# Designing a minibinder against an IDEAL domain-containing protein

The site on this IDEAL domain-containing protein from Planococcaceae poses a double chemical problem. An exposed strand offers backbone hydrogen bonds, while the nearby helices mix aromatic and aliphatic side chains with polar ones, and a binder has to fit both surfaces at once. All structures and binding effects described here come from a structure prediction model, with none measured in a laboratory.

Target sequence: MKKINRNIGITIFKRTGILIKYPHVDLLKELVTATISIEEDVKMTVIVDLKLNTIAKEGCMDEILEILPDYDEDSYIEQIKHWAEVFIDNQIIDPQAYFDKLL

Starting minibinder, 92 residues: DNVTLKQVAKAVGKVLPQFKGFELVSEEEDSVLFNVDDKGRFVRVLVEKDGEEIKVTIKASDGNTYIFYLLDREDLIQMYIDLNWVAHYILN

Predicted structure:
Amino acid sequence: MKKINRNIGITIFKRTGILIKYPHVDLLKELVTATISIEEDVKMTVIVDLKLNTIAKEGCMDEILEILPDYDEDSYIEQIKHWAEVFIDNQIIDPQAYFDKLL
Amino acid sequence: DNVTLKQVAKAVGKVLPQFKGFELVSEEEDSVLFNVDDKGRFVRVLVEKDGEEIKVTIKASDGNTYIFYLLDREDLIQMYIDLNWVAHYILN
């Protein structure tokens, strides 16, 4: 089993502006698109392909990691993969509407 | 509109009871403490009032602590998203 090399520490989420959004879910292709942004400024786009079990990334996490150094890029990717599986397994095509209704 | 202790505790209560070893440890006027402990893998969540905000402290058995200061609904959704993932990562 490969061990992910993560920082261990305390992460404080107060007015960081860091957001993870899921603008697109394609149930037929089993593709989930996520963005990691500082407010409206998208820093990385992640595409999870659950049929191929692949992750495509475009962008740079440097600015986000300066804000939250103990929450590394692999942690974001694993969180996004988890939610992509949840959306596909539950046939959720509009994640924001799902969260709005649930909470 | 500001989130309330009750709303935040309810959101935590949509995540943690699905795991083996769940316990609502305490529920007080200004705080709620949740615990999941399954053979030493644990996630503990303290929800407490902090002025106009709600503070959520998540301690996990991997040694990480996550602290959220929640003001509005968008903050609540983000905390729920992170908590759900952390719980599945630690407890599954």

At the start, the binder's fifth strand pairs with target Gly9, Thr11 and Phe13, and its second helix lies against target His82, Trp83, Phe99 and Leu103. Each mutant is made from, and compared with, the incumbent, meaning the best design so far.

## R73L+Y89F

Q: What does R73L+Y89F do in the binder's second helix?

A: Predicted binding is greatly reduced, and the incumbent stays. Binder Arg73 hydrogen-bonds to the backbone of target Asp100 and Leu103, which a leucine side chain cannot do, while binder Tyr89 has no steady partner. Losing those bonds may matter, but the mutant cannot be placed reliably on the target, and neither mutation is tested alone.

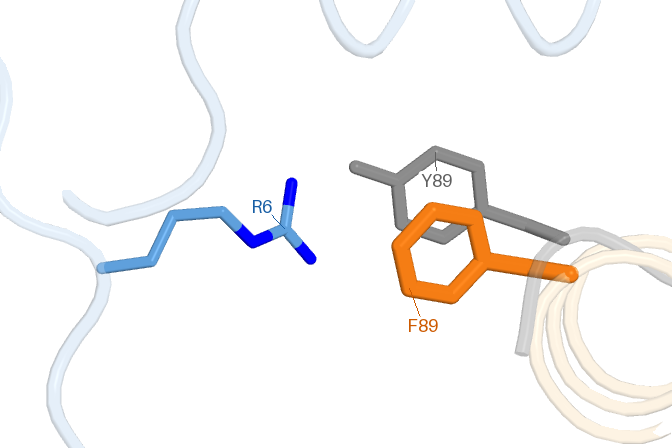
Y89F near target Arg6, with the old side chain gray, the new one orange and the target's residues blue. The close-ups each come from a single predicted structure, whose polar contacts are dashed; only those that persist from model to model count as bonds in the text.

## N84H

Q: How does N84H, in the same helix, fare?

A: Predicted affinity is much higher, and this mutant becomes the incumbent. Like asparagine, binder His84 hydrogen-bonds to target His82 and touches Trp83, but it also packs against His82. Elsewhere, binder Gln78 now meets target Leu19. The ring may help by adding contact surface while preserving the polar bond, at least in this design.

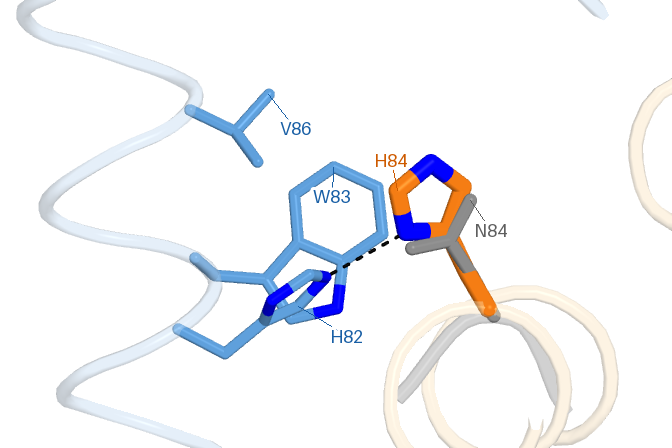
N84H beside target His82, Trp83 and Val86.

## G63V+W85S

Q: What follows from G63V+W85S, in the fifth strand and second helix?

A: The pair is computed to be strongly unfavorable. Binder Trp85 spans target Arg6, Ser75, Glu78, Gln79 and His82, whereas serine only touches Gln79 and hydrogen-bonds to Trp83. Binder Val63 loses glycine's faint contact with target Ile8 and Gly9, and binder Tyr80 leaves target Trp83. Removing the broad indole is a plausible cause, though the valine may contribute.

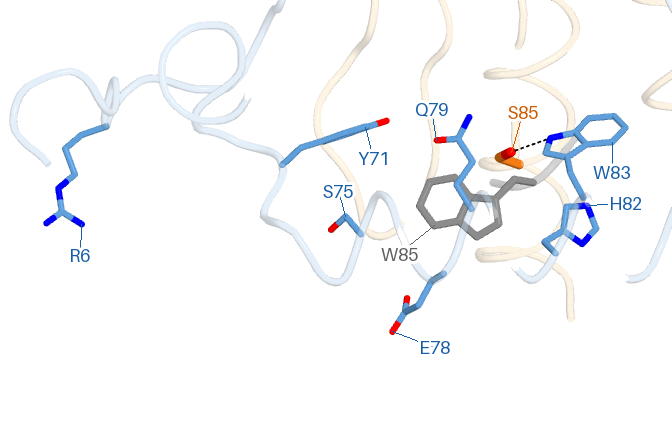
W85S with target residues including Glu78, Gln79, His82 and Trp83.

## D82F

Q: What happens when D82F puts a ring in place of an acid on the second helix?

A: Predicted affinity is lower. Binder Asp82 hydrogen-bonds to target Tyr71 and Gln79, while phenylalanine rests against target Phe13 and Tyr71. In this background, the nonpolar contact apparently fails to repay the lost bonds, even with binder Trp85 and Val86 reaching target Ile4.

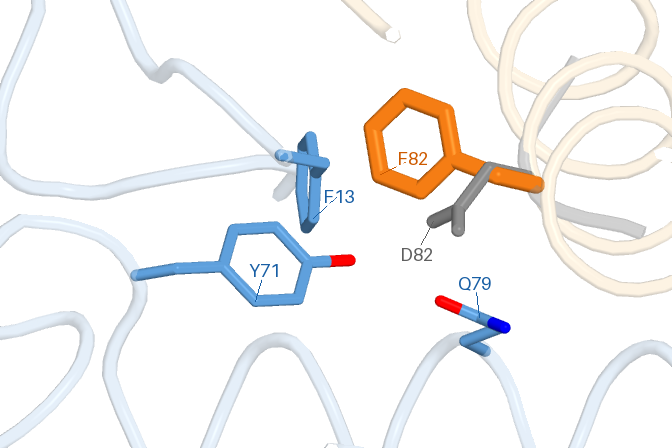
D82F among target Phe13, Tyr71 and Gln79.

## D62V

Q: Does the loop mutation D62V make a difference?

A: Predicted binding is essentially unchanged, so the incumbent stays. Binder Asp62 only grazes target Arg6 and Ile8, and valine finds no lasting contact. Despite some shifts elsewhere in the interface, this position seems peripheral.

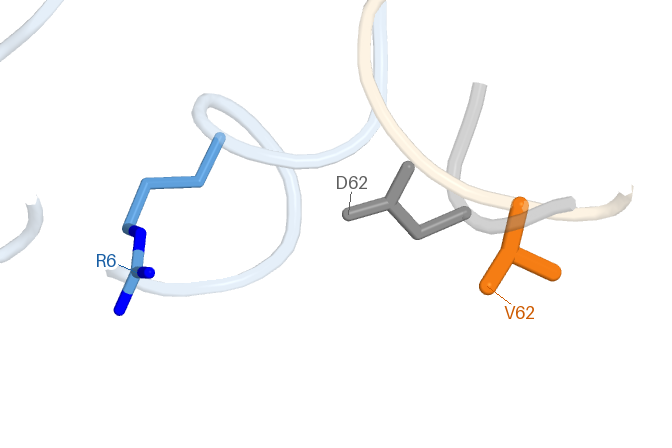
D62V near target Arg6.

## F68V+I77R

Q: How does F68V+I77R, on the fifth strand and second helix, compare?

A: Predicted affinity is far lower. Binder Val68 still touches target Phe13, and binder Arg77 keeps isoleucine's contacts with target Phe99 and Leu103 while adding a salt bridge to Asp100. However, binder Arg73 loses its bond to that aspartate's backbone. A long, charged side chain may disturb this mostly nonpolar patch, but the two mutations are not separated here.

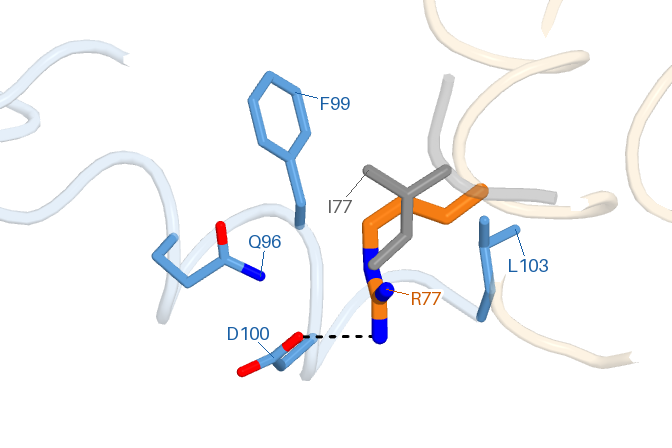
I77R with target Gln96, Phe99, Asp100 and Leu103.

## Y66F+H84D

Q: What is the effect of Y66F+H84D?

A: Predicted binding is sharply reduced. Without its hydroxyl, binder strand residue 66 keeps target Tyr71 but trades Phe13 for Ile12. Binder Asp84 retains the hydrogen bond to target His82 and the contact with Trp83, yet stops packing against His82. Either change, or their combination, could be responsible.

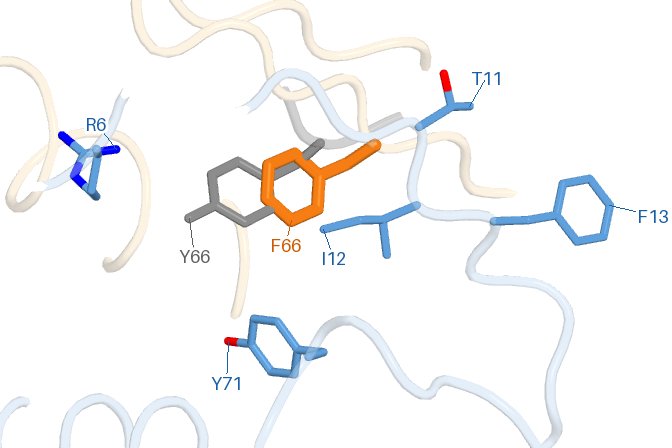
Y66F with target residues including Ile12, Phe13 and Tyr71.

## E53Q

Q: What comes of E53Q in the binder's fourth strand?

A: This mutation is computed to be highly unfavorable. Binder Glu53 forms a salt bridge with target Arg15, whereas the similarly sized but neutral glutamine has no stable contact. The charge therefore seems important here, and a new bridge from binder Asp75 to the same arginine does not compensate.

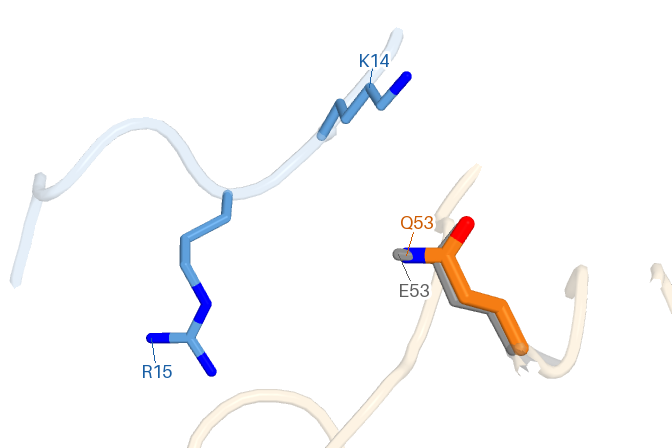
E53Q beside target Lys14 and Arg15.

## D82F+W85Y

Q: How does the helix combination D82F+W85Y perform?

A: Predicted binding is reduced, as with D82F alone. Binder Phe82 again exchanges hydrogen bonds for aromatic packing. Binder Tyr85 holds target Glu78, Gln79 and His82 and gains Ile4, but gives up tryptophan's contacts with Arg6 and Ser75. The smaller ring offers no evident rescue.

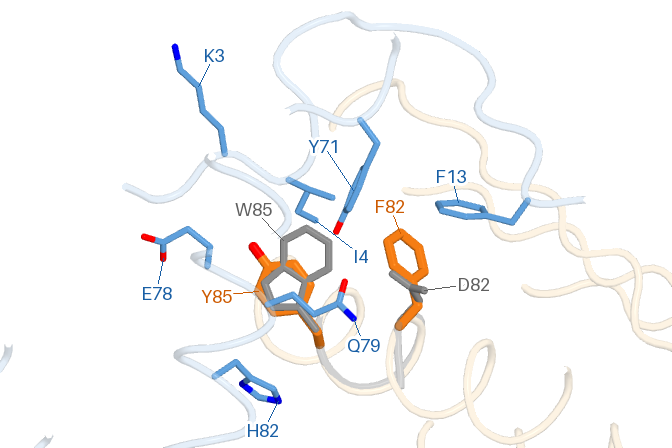
D82F+W85Y with target residues including Ile4, Phe13, Tyr71, Gln79 and His82.

## R73K

Q: What happens when R73K swaps one positive side chain for another?

A: Predicted affinity is about the same, and arginine stays. Binder Lys73 still lies against target Asp100 but lacks arginine's hydrogen bonds to the backbone of Asp100 and Leu103. Those bonds appear dispensable, at least when a long, positive side chain remains.

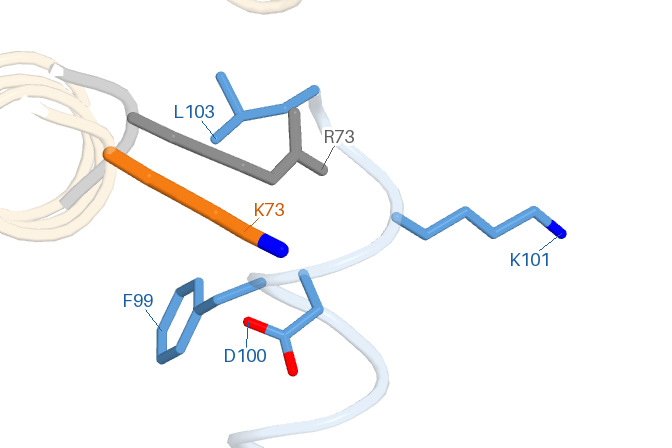
R73K near target Phe99, Asp100, Lys101 and Leu103.

## F68N

Q: How does the design respond to F68N in the fifth strand?

A: The mutation is computed to be roughly neutral and is not kept. Binder Asn68 touches target Phe13 just as phenylalanine does, suggesting that this contact does not require an aromatic ring.

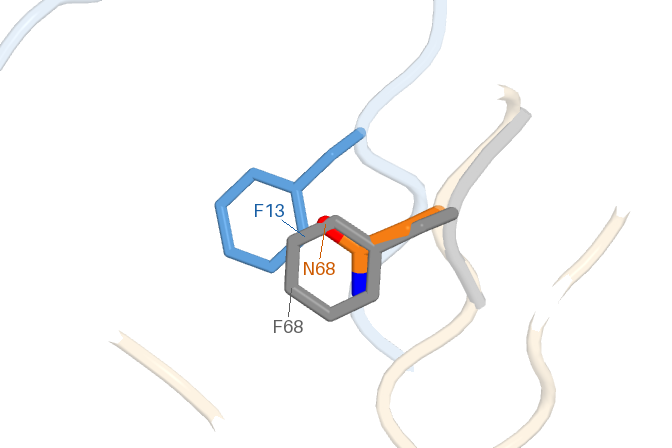
F68N beside target Phe13.

## Y80I

Q: What does Y80I do in the second helix?

A: Predicted affinity is lower. Binder Tyr80 nestles among target Trp83, Phe99, Leu102 and Leu103, while isoleucine merely brushes Trp83 and Leu102. Binder Arg73 also loses its bonds to the target backbone. The shorter, branched side chain probably cannot fill the space that the ring occupies.

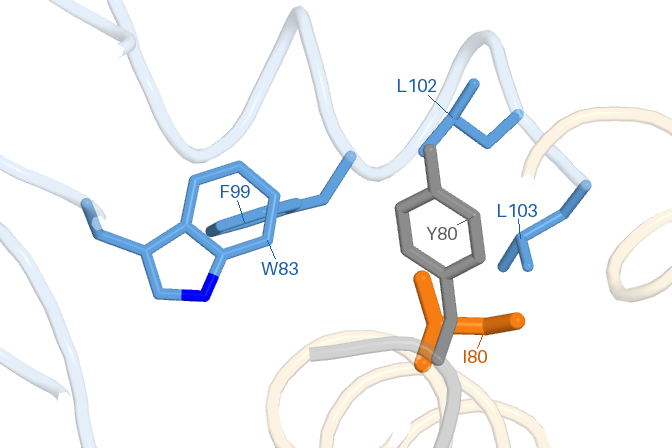
Y80I among target Trp83, Phe99, Leu102 and Leu103.

## I67V+L76S

Q: Where does I67V+L76S stand against the incumbent?

A: It is computed to be unfavorable. Binder Ile67 pairs its backbone with target Thr11 and Phe13, whereas valine pairs with Ile12 and Lys14, suggesting a slipped strand alignment. On the helix, binder Ser76 contacts target Leu103, which leucine hardly reaches. The altered pairing may be the cost, though neither mutation is isolated.

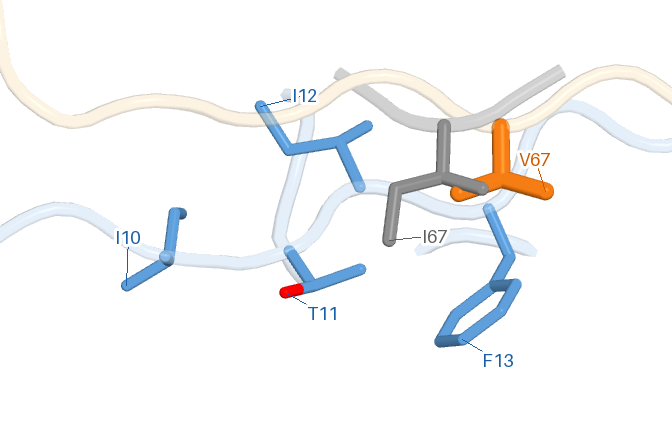
I67V along target Ile10, Thr11, Ile12 and Phe13.

## K14R

Q: What is the result of K14R in the binder's first helix?

A: Predicted binding is about unchanged, and the incumbent stays. Binder Arg14 keeps lysine's contact with target Leu102 and adds a hydrogen bond to its backbone. That bond may simply replace one with water, bringing little net gain.

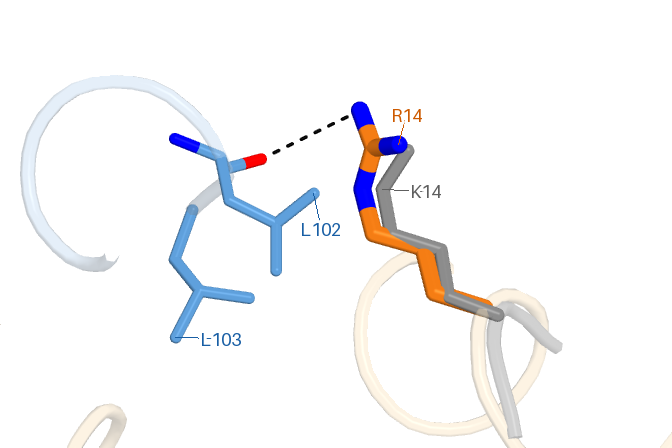
K14R near target Leu102 and Leu103.

## N64L+I77F

Q: How does N64L+I77F fare across the strand and helix?

A: Predicted affinity is much lower. Binder Leu64 still touches target Ile8 but cannot make asparagine's hydrogen bonds to the backbone of Asn7 and Gly9. Binder Phe77 adds contacts with target Gln96 and Asp100, while binder Arg73 loses its bond to the latter. Lost polar bonds, crowding by the ring, or both could explain the drop.

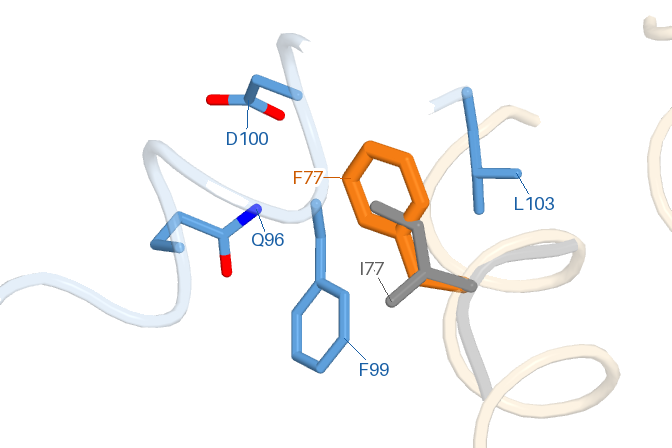
I77F with target Gln96, Phe99, Asp100 and Leu103.

## K14L+D82F

Q: What happens with K14L+D82F, one mutation in each helix?

A: Predicted binding is improved, and both mutations join His84 in the new incumbent. Binder Leu14 touches target Leu102, as lysine does, and binder Phe82 again trades hydrogen bonds for packing against target Phe13 and Tyr71. Because D82F alone is unfavorable on the same incumbent, K14L appears to make the difference, perhaps by giving target Leu102 an uncharged, nonpolar partner. Whether it helps without D82F is untested.

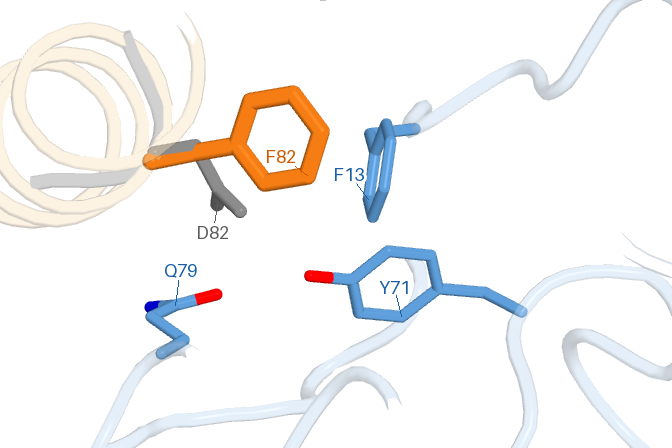
D82F beside target Phe13, Tyr71 and Gln79.

## I81Q

Q: What follows when I81Q brings an amide into the second helix?

A: Predicted affinity is higher, making this mutant the incumbent. Binder Gln81 preserves isoleucine's backbone hydrogen bond to target Trp83 and its packing with Trp83 and Phe99, but drops the contact with Gln79. No new contact explains the improvement.

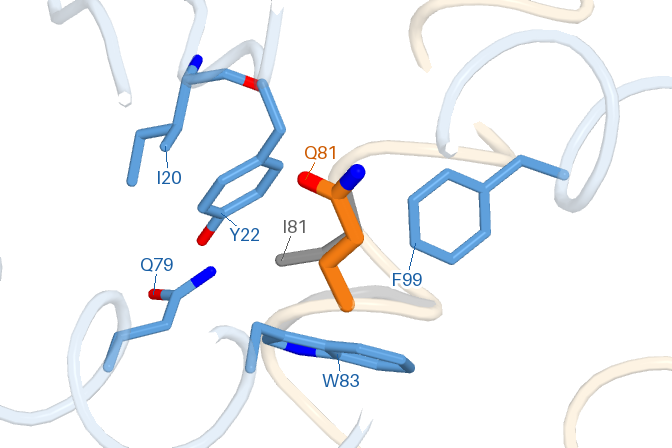
I81Q among target Ile20, Tyr22, Gln79, Trp83 and Phe99.

## H84D

Q: What does H84D do by itself?

A: Predicted binding is effectively unchanged, and histidine stays. In this incumbent, binder His84 hydrogen-bonds to target His82 without packing against it and touches Trp83, and aspartate does the same. A ring thus seems unnecessary here. This casts suspicion on Y66F in the earlier pair, although the background has since changed.

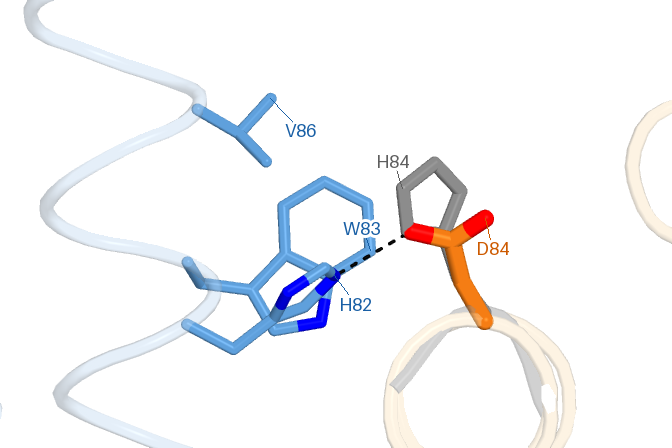
H84D beside target His82, Trp83 and Val86.

## I77G

Q: What happens when I77G removes a helix side chain altogether?

A: Predicted affinity is about level, so the incumbent stands. Binder Ile77 rests against target Phe99 and Leu103, whereas glycine only skims Leu103. That packing apparently contributes little, so any harm from arginine or phenylalanine here would more likely reflect bulk or charge.

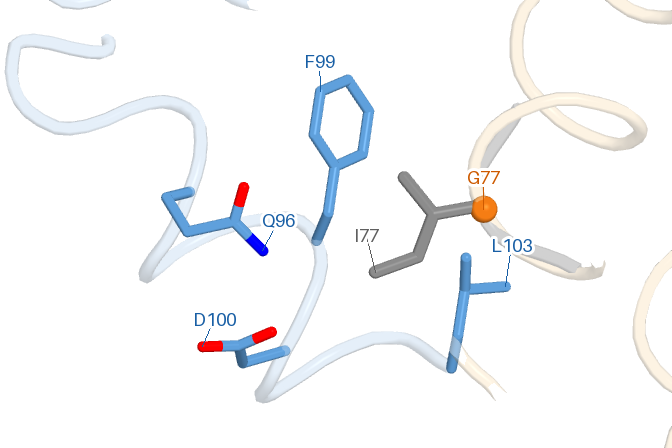
I77G near target Gln96, Phe99, Asp100 and Leu103.

## K14L+I81Q+D82F+N84H

The best design overall carries these four mutations. Its predicted binding is greatly improved over the start, and its interface is modelled with confidence.

Final sequence: DNVTLKQVAKAVGLVLPQFKGFELVSEEEDSVLFNVDDKGRFVRVLVEKDGEEIKVTIKASDGNTYIFYLLDREDLIQMYQFLHWVAHYILN

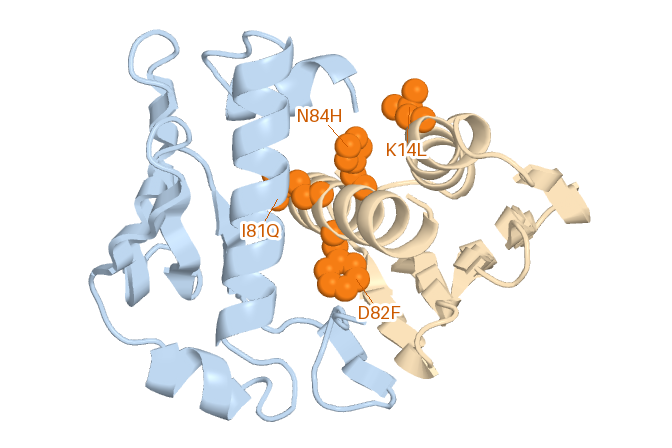
The whole final complex, with the target pale blue, the binder pale orange and side chains that differ from the start as orange spheres.

## What this target wants from a binder

Along the target's strand, the predictions favor backbone pairing through binder Thr65, Ile67 and Tyr69, with a negative charge at binder position 53 facing target Arg15. Along its helices, they favor a large aromatic at binder position 80 and probably tryptophan at 85. Binder Gln81 and His84 are preferred beside target Trp83 and His82, although aspartate serves about as well at 84 in the final background. Binder Leu14 is favored together with Phe82, which is unfavorable alone.

The predictions argue against neutralizing binder Glu53 or shrinking Tyr80. More tentatively, since the evidence comes from paired mutations, they discourage removing polar groups at binder positions 64, 66 and 73, shortening Ile67, or adding bulk at 77. Binder positions 62 and 68 appear more tolerant. Extra contacts alone are a poor guide, because several mutants gain them with no rise in predicted affinity.